The target is an ester cyclase from Streptomyces.

Target sequence: MVDHNKVIHGEPDEPGAAFAAIATQLAALAPYRARIDELIAEGDRVVARITQSGVSSGAYPRMPVPTGRSFENEAIFVFTVADGRISEIRGVSDRLGLFLQLGWDWPTVD

Starting minibinder: SLSKLKADKEDDGTIRFRRGGVELEYKADIEEAEEILREVADAFREQGIKVRSKSPKAALYAVLRFFLPAQ

The predicted pose of the binder on its target:
Amino acid sequence: MVDHNKVIHGEPDEPGAAFAAIATQLAALAPYRARIDELIAEGDRVVARITQSGVSSGAYPRMPVPTGRSFENEAIFVFTVADGRISEIRGVSDRLGLFLQLGWDWPTVD
Amino acid sequence: SLSKLKADKEDDGTIRFRRGGVELEYKADIEEAEEILREVADAFREQGIKVRSKSPKAALYAVLRFFLPAQ
Repeated sequence: MVDHNKVIHGEPDEPGAAFAAIATQLAALAPYRARIDELIAEGDRVVARITQSGVSSGAYPRMPVPTGRSFENEAIFVFTVADGRISEIRGVSDRLGLFLQLGWDWPTVD
Repeated sequence: SLSKLKADKEDDGTIRFRRGGVELEYKADIEEAEEILREVADAFREQGIKVRSKSPKAALYAVLRFFLPAQ
């Protein structure tokens, strides 16, 4: 996953700016792949540890010119389930490593 | 067509789910892989299978809904 320390509320399939932004981010990294390395379920939590990879192939916020470089890193997602639906998603990954691998400047954010 | 979930099973139990330029790989036990494919297909067709947080297979459905959301 390309985002770090992110909290998302509501089902992934429901309309919402947060999920649309994630889809746009993944499209900018196509072809995007994730391998599920671990799945842990406890109480109302689901934890997924993944190895993800992708290519800077499309425009990304503040990086409008793709570099064509690839990345690979780990990400951890924690899903909270309420009433049989995903109510919250929190994700963490190595964003600095992502930017360095893709050739994106860090931290030139405004 | 790019909105459809596609899945393939390999001989070693690896299952690859694909949709819209995103691929997600899950290593299942060889004996369980075909059942998992059937359950995932049923879950996506029903659009209402609840995530049960007590098992890794139920957890897989949550991950799939996040990375490969419906239509």

All structures and binding effects described here were computed; none were measured.

## Mutant 1: F66Q

The binder's Phe66, in its second helix, lay against the target's Ile8, Pro12, Phe19, Ile22, Phe77, Phe79 and Ile89. With F66Q, the design was predicted to be a far looser binder than the starting one, which remained the running best. The mutant could not be placed reliably on the target. A polar amide was probably a poor substitute for a ring in such hydrophobic surroundings.

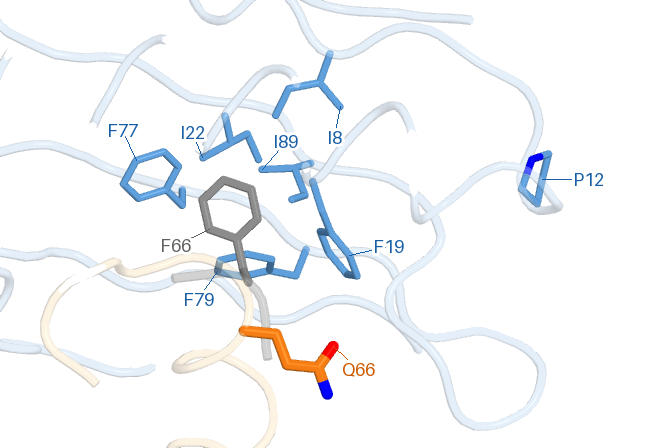
F66Q (old side chain gray, new orange) among target residues (blue) including Phe19, Ile22, Phe77 and Phe79. The close-ups each come from a single predicted structure, whose polar contacts are dashed; the text follows the consensus of the predictions, so the two can differ.

## Mutant 2: E23N

Glu23, on the binder's third strand, made backbone hydrogen bonds with the target's Tyr32 and Ala34 and a salt bridge with its Arg33. Against the running best, E23N lost on predicted binding and was dropped. No dependable pose emerged. Shorter and uncharged, asparagine presumably gave up the salt bridge that supported this strand pairing.

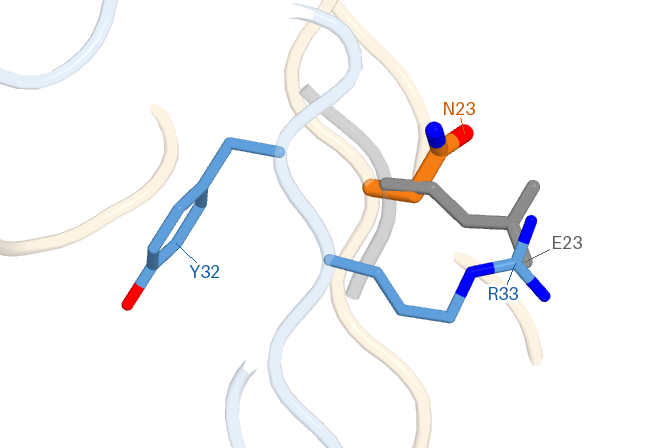
E23N beside the target's Tyr32 and Arg33.

## Mutant 3: L24I

Leu24, on the same binder strand, rested on the target's Ile36. L24I made the design a better predicted binder, and it became the running best. Isoleucine touched the same residue, so the contacts did not explain the gain. Its β-branched side chain favors strand conformations and may have steadied the pairing.

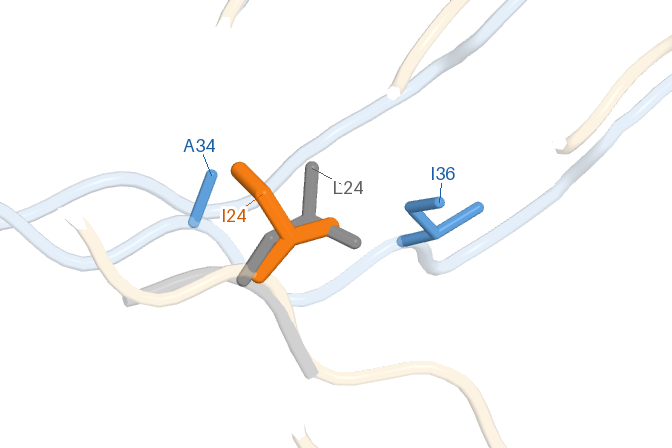
L24I near the target's Ala34 and Ile36.

## Mutant 4: E25R+F67Y+A70Y

The binder's Glu25 paired through its backbone with the target's Ala34 and Ile36 and lay against Arg35. Phe67 contacted the target's Tyr32, Ile50 and Phe77, while Ala70 had no consistent partner. With E25R+F67Y+A70Y, the binder ended up binding far worse in the prediction and was discarded. Its placement was uncertain. A positive charge near target arginines, a hydroxyl in a hydrophobic site and added bulk at position 70 were all possible causes.

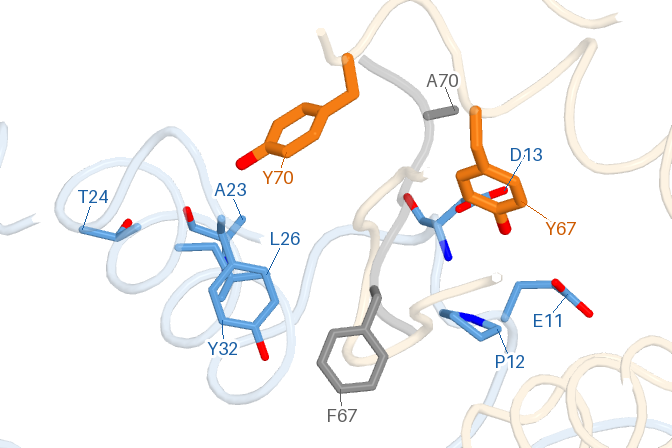
F67Y and A70Y, laid onto the earlier pose, near the target's Asp13, Ala23, Leu26 and Tyr32.

## Mutant 5: I49M+S55K+R65F

In the binder's loop, Ile49 grazed the target's Gly84 and Arg85, and Ser55 grazed its Ala41. The binder's Arg65 formed a salt bridge with the target's Glu11. I49M+S55K+R65F gave about as tight a predicted binder as the running best and was not kept.

Met49 settled against the target's Val81, Arg85 and Ile86, and the binder's Phe67 reached the target's Leu26. Lys55 and Phe65 made only glancing contact. Either the salt bridge mattered little or the new packing offset its loss.

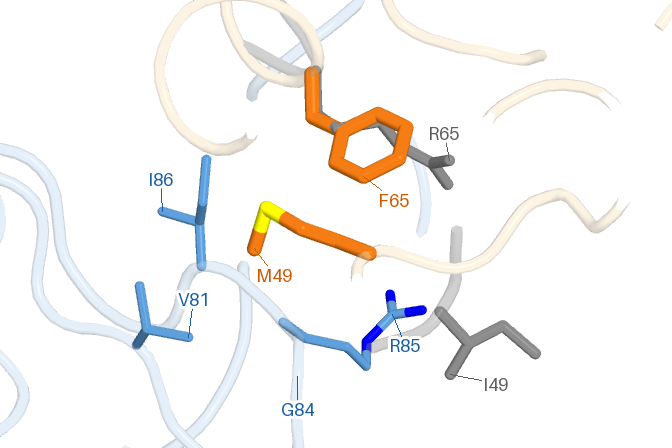
I49M and R65F, with the old binder laid onto the new pose, near the target's Val81, Gly84, Arg85 and Ile86.

## Mutant 6: E25W+Y26F+G48V

The binder's Glu25 lay on the target's Arg35, Tyr26 touched the target's Ile36 and Leu39, and Gly48 had no regular contact. Against the running best, E25W+Y26F+G48V lost on computed binding and was set aside.

Trp25 preserved the contacts of the glutamate, Phe26 lost the target's Leu39, and Val48 only brushed the target's Gly84, which the binder's Ile49 now leaned on. Thinner strand packing or the loss of a flexible loop glycine might have been responsible.

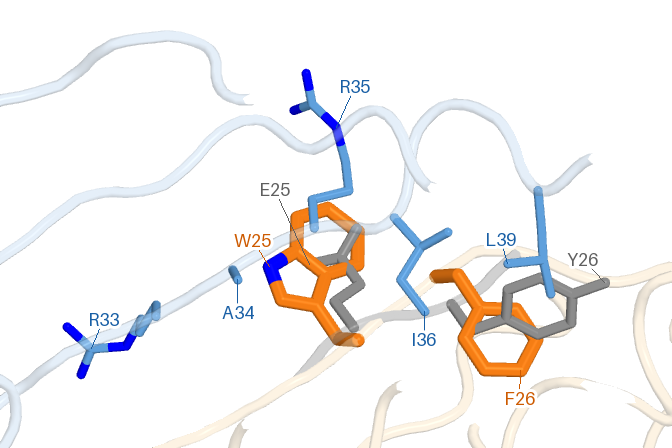
E25W and Y26F along the target's Arg33 to Ile36 and Leu39.

## Mutant 7: I49E+K50L+V51K

The binder's Ile49 and Lys50 skimmed the target around Gly84, while Val51 sat on the target's Val81 and made a backbone hydrogen bond with Gly84. I49E+K50L+V51K made the design a far better predicted binder, and it became the running best.

Leu50 took over that hydrogen bond and nestled against the target's Val81, Gly84, Arg85 and Ile86. Glu49 lay on Gly84, and Lys51 retained just a light touch on Val81. The loop seemed to have shifted by one residue, putting a leucine on the hydrophobic patch with charged neighbors on either side, although no change was tested alone.

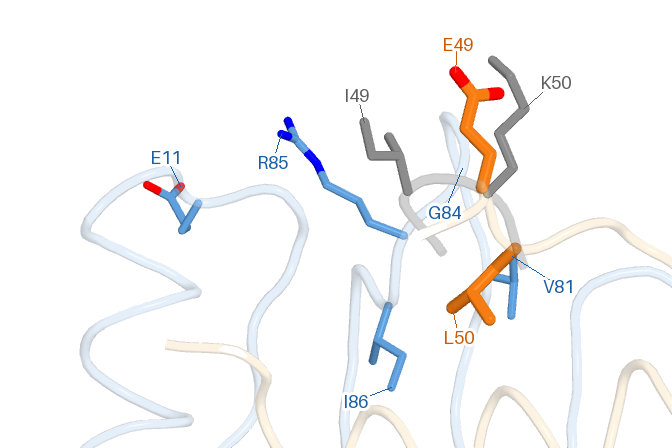
K50L and I49E near the target's Val81, Gly84, Arg85 and Ile86.

## Mutant 8: R52L+V63I+F67Y

The binder's Arg52 contacted the target's Asp44, Val63 its Ile36, and Phe67 its Tyr32, Ile50 and Phe77. With R52L+V63I+F67Y, modelled binding ended up far worse, so the running best stood.

Leu52 moved to the target's Val81, and Ile63 added the target's Ala48 and Phe79. Tyr67 lost Phe77 but gained Leu26, Ala34 and a hydrogen bond to Tyr32, all on the target. The extra contacts may have reflected crowding. F67Y had now appeared in two large predicted losses, which made it suspect without isolating it.

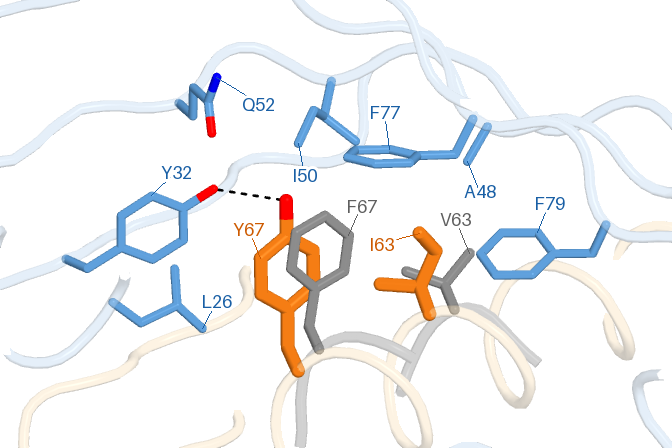
F67Y and V63I among the target's Leu26, Tyr32, Ala48, Ile50, Phe77 and Phe79.

## Mutant 9: I24T+L60F+F66L

The binder's Ile24 rested on the target's Ile36, Leu60 grazed Ile36 and Leu39, and Phe66 occupied the site around the target's Phe19, Phe77 and Phe79. I24T+L60F+F66L produced a far looser predicted binder than the running best and was rejected. It had no convincing pose. Leucine may have underfilled the site where glutamine had also fared badly, but a more polar residue at 24 or a bulkier one at 60 could equally have hurt.

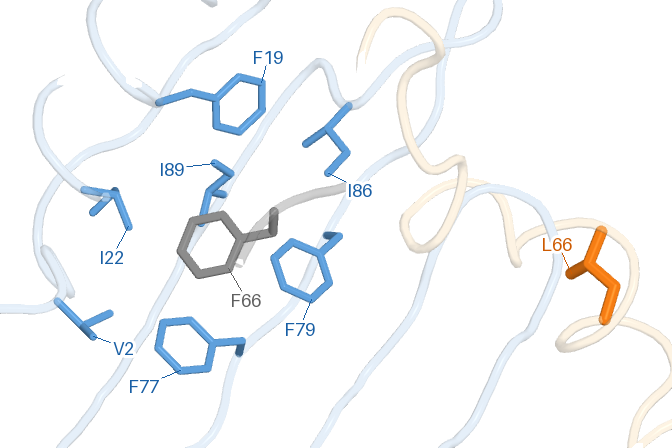
F66L, laid onto the earlier pose, among the target's Phe19, Ile22, Phe77, Phe79 and Ile89.

## Mutant 10: I24F+K51Y+V63I

The binder's Ile24 and Val63 both contacted the target's Ile36, and Lys51 brushed its Val81. Against the running best, I24F+K51Y+V63I lost heavily on predicted binding and was not kept.

Phe24 spread across the target's Tyr32, Ala34 and Ile36, Ile63 left Ile36 for Ala48, Phe77 and Phe79, and Tyr51 just reached Gly84. Despite some new helix contacts, the binder's Leu50 lost the target's Ile86 and its Phe67 lost the target's Ile50. Added bulk between strand and helix perhaps displaced these anchors.

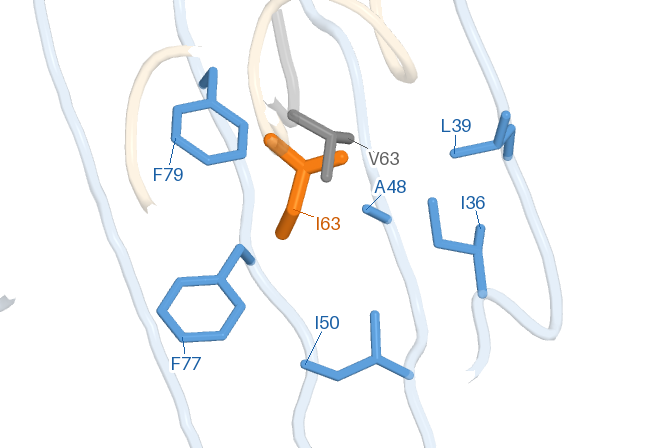
V63I near the target's Ile36, Ala48, Phe77 and Phe79.

## Mutant 11: R52K

The binder's loop residue Arg52 lay against the target's Asp44. R52K made an essentially equivalent binder in the prediction, and arginine was retained. Lysine kept Asp44 and added the target's Gly43, suggesting that either long, positive side chain suited this acidic turn.

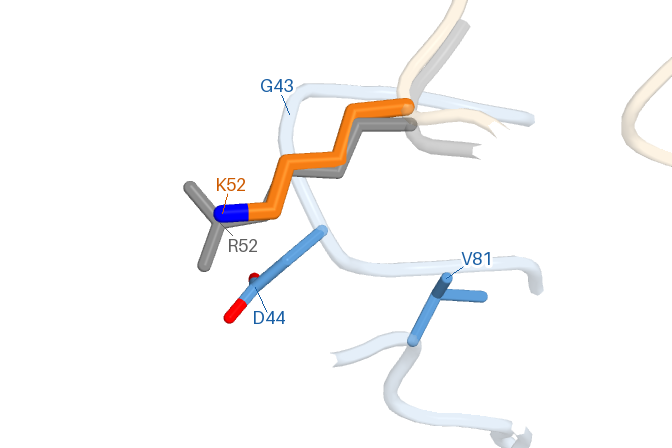
R52K near the target's Gly43, Asp44 and Val81.

## Mutant 12: E25L

Besides its backbone pairing and its contact with the target's Arg35, the binder's Glu25 formed a salt bridge with the target's Arg33 in this pose. With E25L, the binder was expected to bind about as well as before, and the change was not adopted. Leucine lay against both arginines and kept the backbone hydrogen bonds, so this salt bridge appeared dispensable.

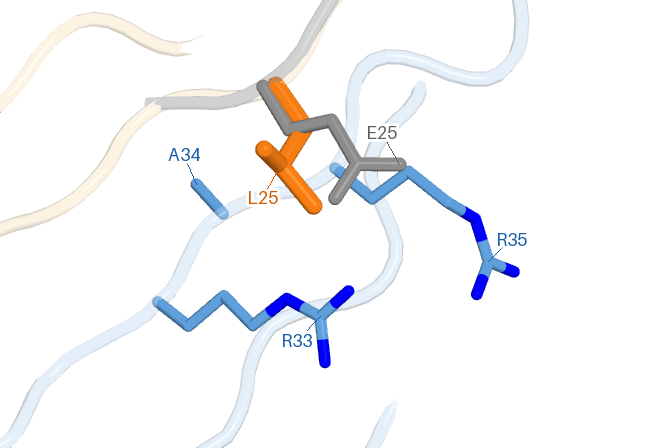
E25L beside the target's Arg33, Ala34 and Arg35.

## Mutant 13: D29P+K54S+P69G

The binder's Asp29 had no lasting target contact, Lys54 grazed the target's Ala41 and Glu42, and Pro69 rested on its Phe19. D29P+K54S+P69G gave a tighter predicted binder and became the running best.

Ser54 only skimmed Ala41, and neither Pro29 nor Gly69 engaged the target, so the contacts offered no explanation. Proline may have stiffened a binder loop, or glycine relaxed the end of the helix.

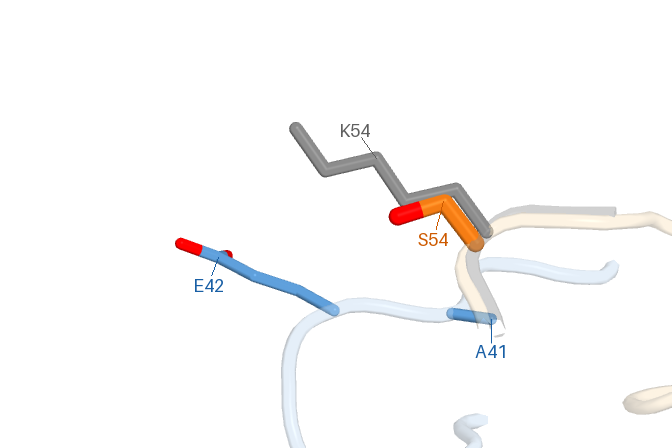
K54S near the target's Ala41 and Glu42.

## Mutant 14: E25R

The binder's Glu25 still paired with the target's Ala34 and Ile36 and touched Arg35. Against the running best, E25R roughly tied on predicted binding and was not carried forward. Arginine kept the backbone bonds and lay along the target's Arg33 and Arg35, despite the like charge nearby. The backbone seemed to matter most here, making E25R an unlikely sole cause of the loss in mutant 4.

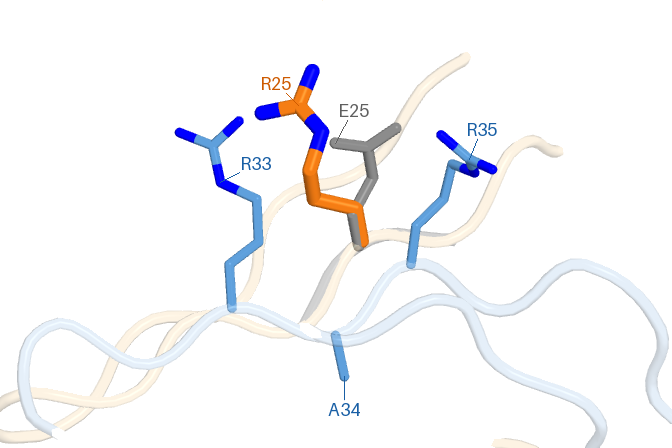
E25R beside the target's Arg33, Ala34 and Arg35.

## Mutant 15: E49L

The binder's Glu49 rested on the target's Gly84. E49L made the design a poorer predicted binder, so glutamate stayed. Leucine only grazed the target's Gly84 and Arg85, and new contacts from the binder's Ser54 and Arg65 did not compensate. Glutamate may have helped by favoring solvent and holding the loop in register, or through loose attraction to Arg85.

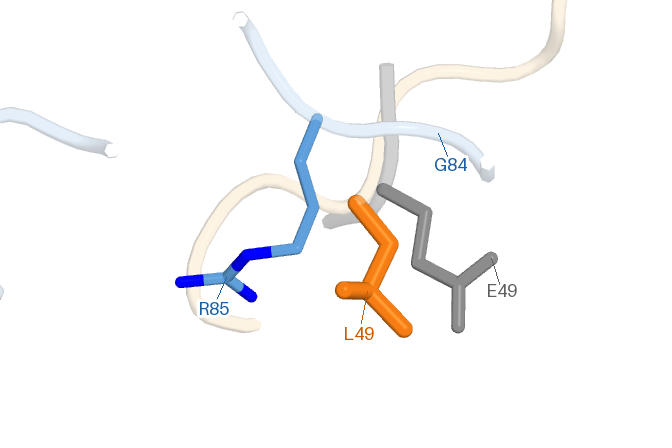
E49L near the target's Gly84 and Arg85.

## Mutant 16: G21Y+E23Q+E49M

The binder's Gly21 made a backbone hydrogen bond with the target's Tyr32, Glu23 formed its salt bridge with the target's Arg33, and Glu49 touched the target's Gly84. With G21Y+E23Q+E49M, computed binding ended up worse, and the mutant was dropped.

Tyr21 reached the target's Leu26, Ala27 and Ala30 and hydrogen-bonded to the backbone of its Ala23, while Met49 stayed on Gly84. Gln23 kept the strand pairing but lost Arg33, and the binder's Val22 lost Tyr32. The result fitted the earlier losses on replacing either glutamate, though the three effects could not be separated.

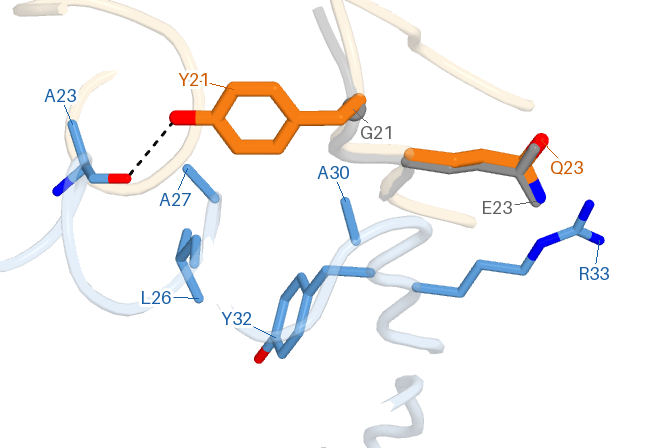
G21Y and E23Q near the target's Ala23, Leu26, Ala27, Ala30, Tyr32 and Arg33.

## Mutant 17: V22A+Y26F+A70N

The binder's Val22 contacted the target's Leu26 and Tyr32, Tyr26 its Ile36 and Leu39, and Ala70 skimmed its Phe19 and Ala23. V22A+Y26F+A70N yielded about as tight a predicted binder as the running best and was not adopted.

Phe26 and Asn70 kept the old contacts. Ala22 lost the target's Leu26, but the binder's Phe67 reached both that residue and the target's Ile22, perhaps compensating. The binder's Arg65 lost its salt bridge, again without an evident net cost.

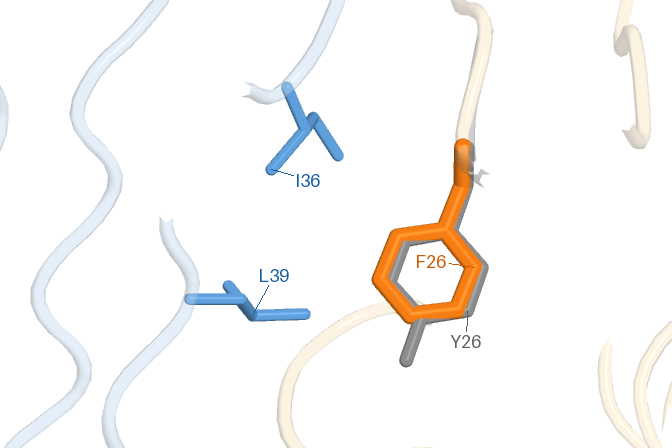
Y26F against the target's Ile36 and Leu39.

## The resulting design

The best design was mutant 13, which combined L24I, I49E+K50L+V51K and D29P+K54S+P69G. Its interface was modelled with confidence, and it was predicted to bind far better than the starting design.

Final sequence: SLSKLKADKEDDGTIRFRRGGVEIEYKAPIEEAEEILREVADAFREQGELKRSSSPKAALYAVLRFFLGAQ

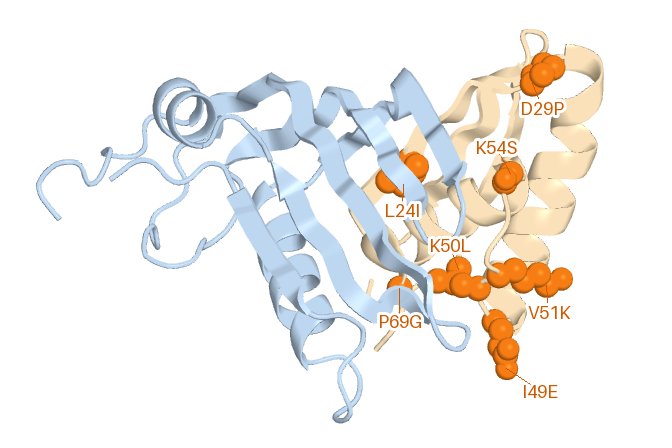
The final complex, with the target pale blue, the binder pale orange and side chains that differ from the start as orange spheres.

## What the target wants

The predictions favored a binder strand paired with the target's Tyr32 to Ile36 through the backbone of positions 21, 23 and 25. They preferred glutamate at 23, facing the target's Arg33, and isoleucine at 24, on its Ile36. Position 25 accepted glutamate, leucine or arginine.

On the binder's helix, they favored phenylalanine at 66, against the target's Phe19, Ile22, Phe77, Phe79 and Ile89. Phe67 and the compact Val63 also looked worth keeping, although they were only changed in combinations.

In the binder's loop, the favored arrangement had Leu50 on the target's Val81 and Ile86, with a backbone bond to Gly84, flanked by Glu49 and Lys51. Either arginine or lysine served at 52, by the target's Asp44.

The predictions argued against a polar replacement for Phe66, removing the charge at 23 and putting a hydrophobic residue in place of Glu49. Less directly, they discouraged extra bulk where the binder's strand and helix met the target, since added contacts there accompanied weaker predicted binding.